Editing a nanobody against a PIN family toxin

The starting design was a nanobody modelled against a putative PIN family toxin from an Acidobacteriota toxin-antitoxin system. Its three binding loops lay across a target helix and the neighbouring strands and loops. Every structure and binding effect described here was computed, not measured.

Target: MSAQEKYRAVFDCNVLVVAAARDKSHARACLRLAEFGYIELFVSRASLEELEDVLNRPGLRKFFPTLTDEVVQAFLIRLRETARFVRKVPKRFSYARDVDDEQYVDLAAAVDAHFIISRDKDLLSLNKGHTTECKEFRQRFRPLRVIEPLDFLREVAAVRNLSVAELRTELEQH

Starting nanobody: DVQLVESGGGLVQPGGSLRLSCAASESDFFGYAPAWYRQGPGEQRELVAVITLLGITNYADSVKGRFTISRDNAKNMVYLLMSNLRPEDTAVYYCNRYEYGPWGQGTQVTVSS

Modelled complex:
Amino acid sequence: MSAQEKYRAVFDCNVLVVAAARDKSHARACLRLAEFGYIELFVSRASLEELEDVLNRPGLRKFFPTLTDEVVQAFLIRLRETARFVRKVPKRFSYARDVDDEQYVDLAAAVDAHFIISRDKDLLSLNKGHTTECKEFRQRFRPLRVIEPLDFLREVAAVRNLSVAELRTELEQH
Amino acid sequence: DVQLVESGGGLVQPGGSLRLSCAASESDFFGYAPAWYRQGPGEQRELVAVITLLGITNYADSVKGRFTISRDNAKNMVYLLMSNLRPEDTAVYYCNRYEYGPWGQGTQVTVSS
């Protein structure tokens, strides 16, 4: 298909929730990168199960009233059609301060991802924190980085020799 | 907010060379999409060079073949090697991430016969 190199990415649950709930968000734009074939997005059974559980919580539905049953089901179908599903995700990383986020590092390691897309401060601290776990992350999984959605859009825009505004305009096409 | 410190500018004759350096106050700031920009007298700031995590580089046409962007992730530094400088390269040079917001004071490059 494309001769250009593609980033391999994993999104955390909150990024996927915002992508489902807010069509003008940076998270939604990041997901549309995958839908357009500009990046490769990976998901696991664990990450899909967490996402589906969170999207069905009444408190979340109250906060994002656009998340009706129909919207959620359509989103999950599109996500499964877009993302590459990874059945076996070996345990590779321990992160005692945030055990639930270990799954994203394990998935990223299994697929040789370049980025985990997240706004979570515990995950973001892996890039530059001084704890043993943060140093281990940087040594074992180079060049993997945790990156916020807008910064990921900037990185992909740079790869494609586009401004972020030009990239977003392309992503708004159906 | 991140603080960006550019250095290495100066006065140089046409055909000369300079190496610009940039440091950021946040560690890992240049882990992805570091870039150099410049602003000439009475001009808008323009992209000069960018390097991505995968090592893809893009240069303004006016500097292609003469300038080289590089980075040192261990030191959190980005560099611009400028060769065969011309009077039209005279500008204040700024570093940043690609299309990021805050700017440093820049470093003046003056190419004068």

Numbering runs sequentially along each chain, not by an antibody scheme, and all edits are to the binder. CDR1 met the target's R145 and D151, CDR2 reached from target Y7 to V159, and CDR3 lay along target R154 to V164. Each mutant was compared with the best so far, called the working design.

The A33→L mutant's predicted grip on the target was far looser than before. In CDR1, A33 had made a backbone hydrogen bond to target E155. Leucine may have been too bulky for so close an approach, though the mutant could not be placed reliably enough to tell.

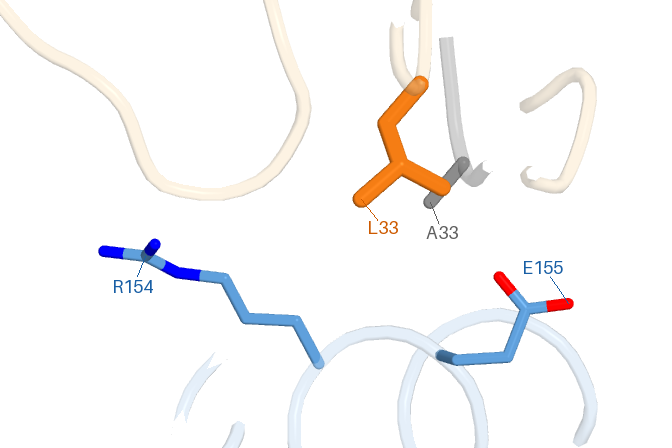
A33→L near target R154 and E155, with the old side chain gray, the new one orange and target residues blue. Each close-up shows one of several predicted models, with close polar atoms joined by dashes; the discussion ignores those that don't recur across predictions.

Following S27→E + T52→K + L54→V, the modelled complex was much less stable. S27 in CDR1 had grazed target K128. In CDR2, T52 had rested against target A158 and V159, and L54 against E5, Y7 and H114. Lysine may have suited its small nonpolar patch poorly, but with three edits and no dependable structure, the cause stayed open.

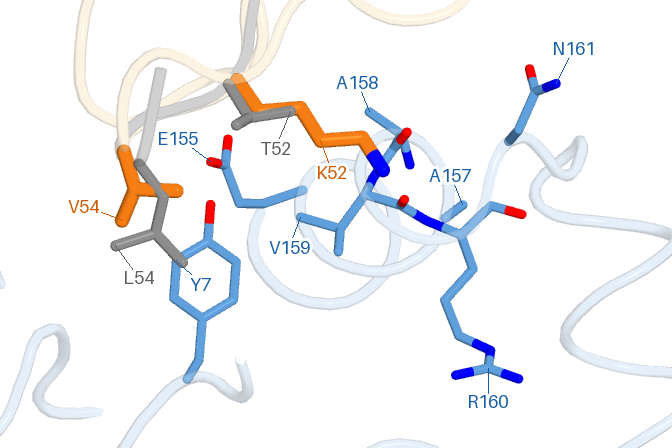
L54→V and T52→K, overlaid on the earlier pose, with target Y7, A158 and V159.

Consider Y32→K + T52→N + N58→R. It was predicted to hurt binding badly. Y32 in CDR1 had covered target F115, R145, I147 and D151, while N58 in CDR2 had hydrogen-bonded to the target's A158 backbone. An aromatic ring was lost and two positive charges were added, but the binder's placement became too uncertain to separate their effects.

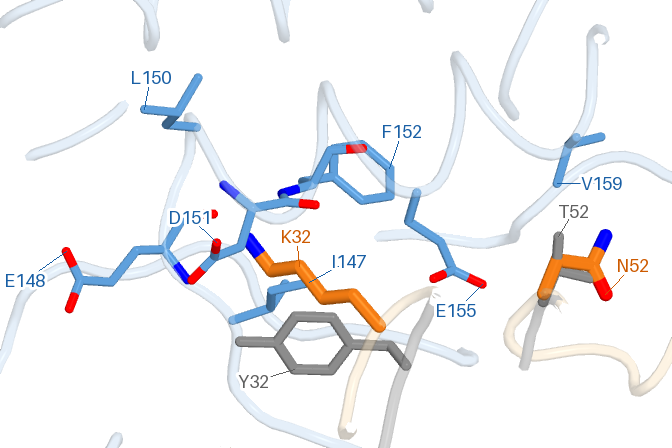
Y32→K and T52→N, overlaid on the earlier pose, with target I147, D151 and V159.

With L54→I + Y98→R, binding would probably be severely compromised. Y98 in CDR3 had lain over target A157 and A158 and hydrogen-bonded to the L162 backbone. No reliable complex emerged. Arginine seemed a poor cover for two alanines, though isoleucine's different branching could also have mattered.

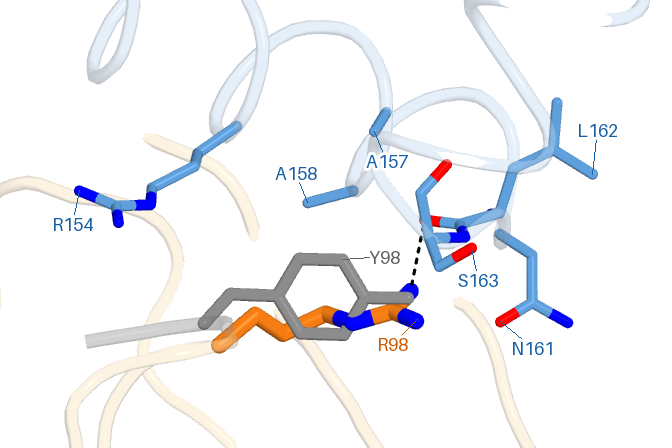
Y98→R with target R154, A157, A158 and L162.

Following E99→G, predicted binding was greatly reduced. E99 in CDR3 had leaned on target S163 and V164, with hydrogen bonds to R154 and the V164 backbone. The mutant found no convincing fit, perhaps because glycine both removed the side chain and loosened the loop.

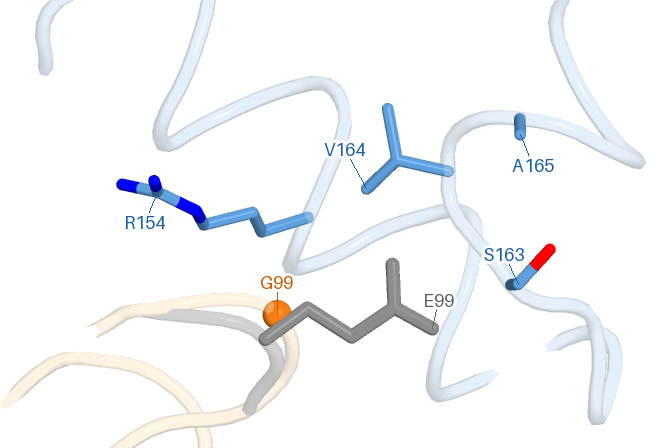
E99→G with target R154, S163 and V164.

The computed grip of the E99→W + Y100→E mutant was also far looser. A bulky ring replaced the glutamate beside target S163 and V164, and an acid replaced Y100, which had only brushed target D151 and R154. Crowding or repulsion from D151 was plausible, but the model was too unsure to show either.

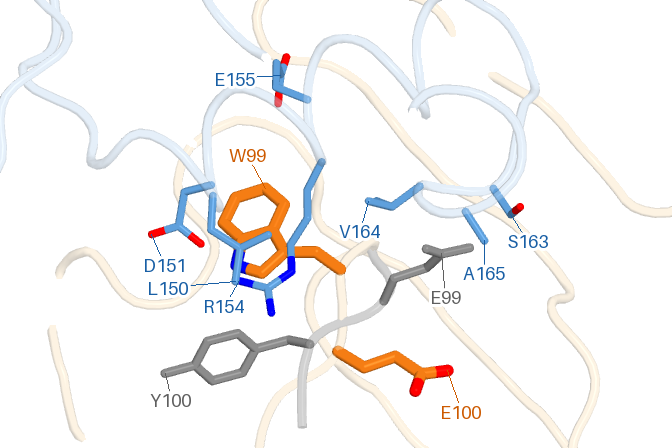
E99→W and Y100→E, overlaid on the earlier pose, with target D151, R154 and V164.

After Y98→L, the predicted complex was less stable. Leucine still covered target A157 and A158 but could not hydrogen-bond to the L162 backbone. Elsewhere, binder L53 left target Y7 for R145, and binder Y32 lost target F115. Nonpolar contact alone apparently did only part of the tyrosine's job.

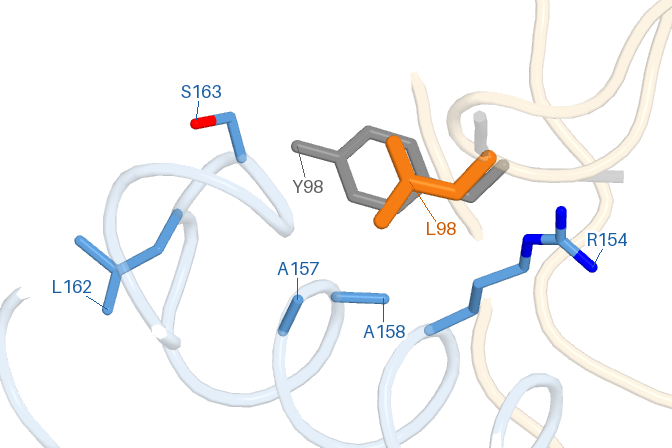
Y98→L with target A157, A158 and L162.

Take Y32→R. It was expected to hurt binding greatly, and it left the binder's position unresolved. Although arginine might have paired with target D151, the tyrosine had also touched target F115, I147 and the positively charged R145. That mixed surface probably suited a neutral ring better.

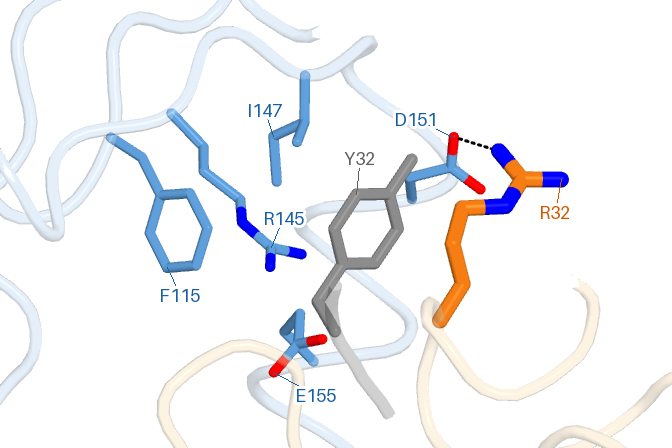
Y32→R with target F115, R145, I147 and D151.

If Y98→E were made, binding would probably be badly compromised. No trustworthy arrangement was found. Glutamate offered neither a broad face for target A157 and A158 nor a donor for the L162 backbone, which may explain why it fared worse than leucine.

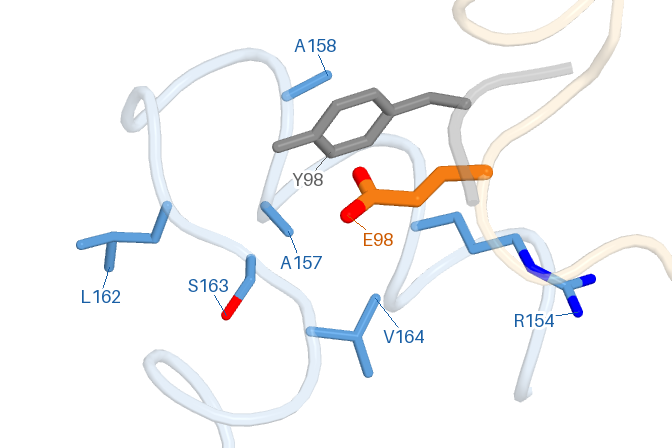
Y98→E, overlaid on the earlier pose, with target A157, A158 and L162.

Following D28→T, computed binding was reduced. The CDR1 aspartate had formed a salt bridge with target R145, whereas threonine only skimmed target N127 and K128. The likely cost was a charge pair lost with little in return.

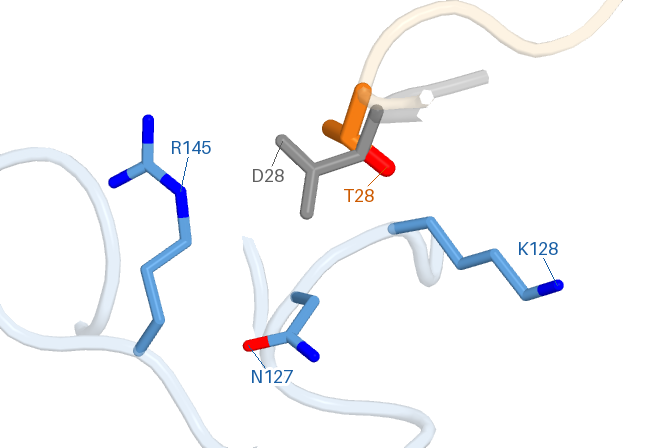
D28→T with target N127, K128 and R145.

The G31→L + L54→Y mutant's predicted grip was tighter, and it became the working design. G31 in CDR1 had hardly reached target R145, while leucine settled against target N127. Y54 kept the contacts with target Y7 and H114, added F115 and P143, and hydrogen-bonded to R145 and the backbones of H114 and P143. Binder F30 also engaged target R145, which D28 released. Tyrosine's ring and hydroxyl seemed well matched to the site, though neither edit was tried alone.

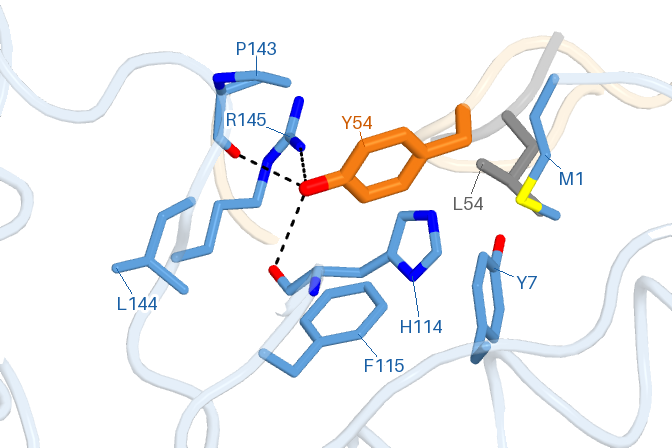
L54→Y with target Y7, H114, F115, P143 and R145.

Following Y54→R + I56→V + E99→N, the modelled complex was far less stable. The edits removed the new tyrosine, shortened the CDR2 side chain touching target V159, and shortened and neutralised the one beside target R154. Without a credible structure, the loss could not be divided among them.

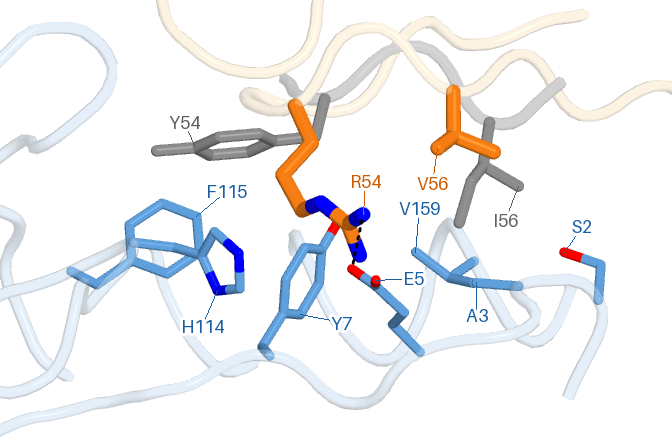
Y54→R and I56→V with target Y7, H114, F115 and V159.

Now consider T52→K + Y54→P. It was predicted to hurt binding severely, with no settled binding mode. Lysine again brought charge toward target A158 and V159. Proline lacked the tyrosine's reach and hydroxyl and might have distorted CDR2. Either change could have been responsible.

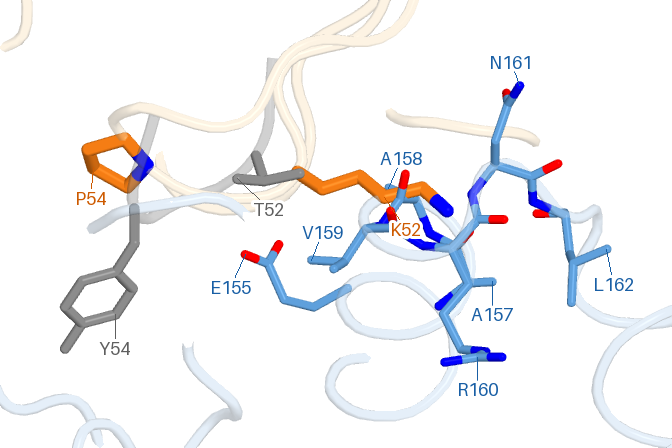
Y54→P and T52→K, overlaid on the earlier pose, with target E155, A158 and V159.

With F30→H + A33→E, binding would probably be heavily compromised. F30 had lain against target R145, sharing a backbone hydrogen bond, and A33 had sat just within reach of target E155. Two neighbouring glutamates might have repelled each other, but the complex was too uncertain to confirm it.

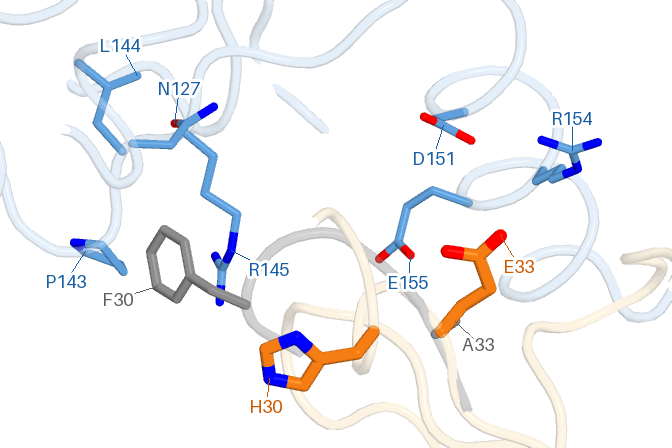
F30→H and A33→E, overlaid on the earlier pose, with target R145 and E155.

Following D28→T + F30→Y + G55→D, predicted binding was enhanced, and all three edits were carried forward. Y30 kept its hold on target R145 and added a hydrogen bond to the N127 backbone. D28 had by now paired with target K128, and threonine replaced that salt bridge with simple contact. Position 55 in CDR2 had no lasting target contact before or after. D28→T had been unfavorable alone in the starting design, so either its surroundings had changed its effect or its companions outweighed it.

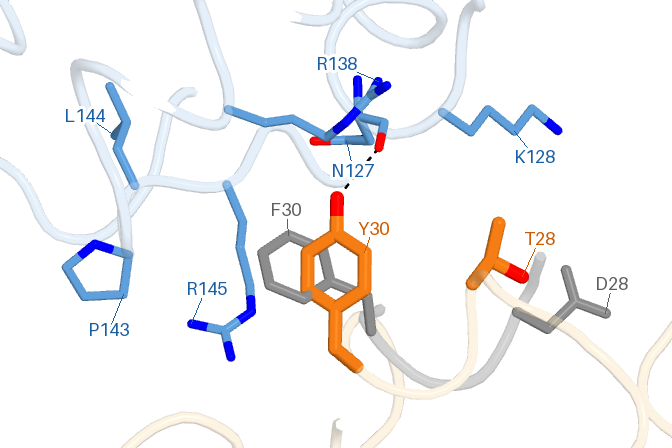
F30→Y and D28→T with target N127, K128 and R145.

The Y54→R mutant's computed grip was far looser. Arginine still touched target Y7 and H114 but lost M1, F115, P143 and both hydrogen bonds to the target backbone. It also brought a positive charge close to target R145. This single edit supported the tyrosine's importance, with lost fit and repulsion both likely contributors.

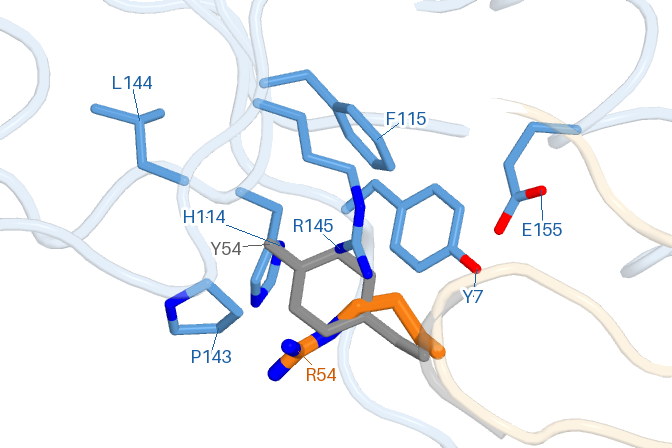
Y54→R with target Y7, H114, F115, P143 and R145.

After Y30→D, the predicted complex was more stable, and this mutant became the working design. Aspartate gave up the ring's contact with target R145 and the bond to N127, but kept the backbone hydrogen bond to R145 and formed a salt bridge with target K128. Binder S27 and L31 also engaged that lysine as T28 let go. An acid in this basic patch was apparently worth more than the ring.

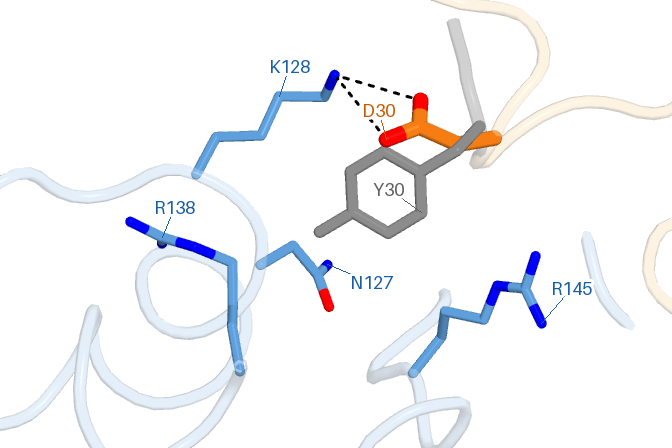
Y30→D with target N127, K128 and R145.

Take L31→F + Y32→W. It was expected to hurt binding greatly. F31 kept target N127 and K128 but lost R145, while W32 lost target D151 and made no consistent contact. The salt bridge from binder D30 to target K128 also vanished. The larger rings may together have displaced CDR1.

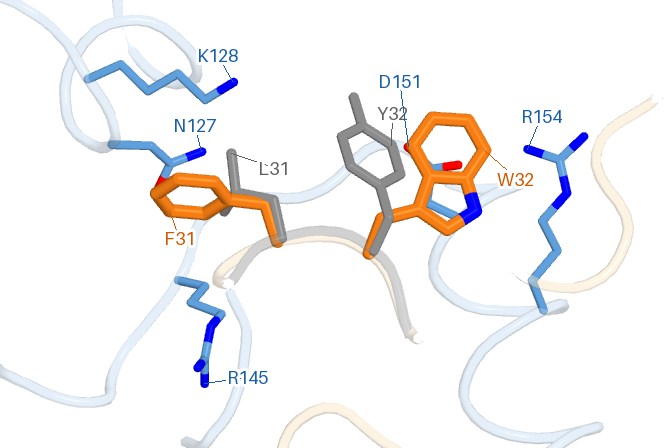
L31→F and Y32→W with target N127, K128, R145 and D151.

The best design overall was therefore the one reached with Y30→D, carrying D28→T + F30→D + G31→L + L54→Y + G55→D relative to the start. It was predicted to bind far better than the starting design, with a confidently modelled interface.

Final nanobody: DVQLVESGGGLVQPGGSLRLSCAASESTFDLYAPAWYRQGPGEQRELVAVITLYDITNYADSVKGRFTISRDNAKNMVYLLMSNLRPEDTAVYYCNRYEYGPWGQGTQVTVSS

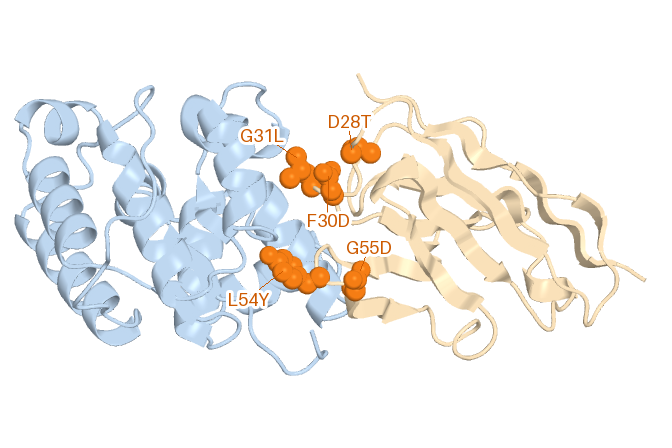
The whole final complex, with the target pale blue, the binder pale orange and side chains differing from the start as orange spheres.

For this target, the predictions favored three areas of contact. In CDR1, they favored an acid at binder position 30 for target K128, with L31 against target N127, K128 and R145, and Y32 beside target D151. In CDR2, they favored tyrosine at 54, its ring among target Y7, H114 and F115 and its hydroxyl available to the target backbone, with compact T52 retained against target A158 and V159. In CDR3, they favored Y98, covering target A157 and A158 while bonding to L162, and E99 alongside target R154 to V164.

The predictions disfavored arginine at binder positions 32 and 54, leucine at 33, leucine or glutamate at 98, and glycine at 99. Lysine at 52 and larger rings at 31 and 32 also looked worth avoiding, though they appeared only in combinations.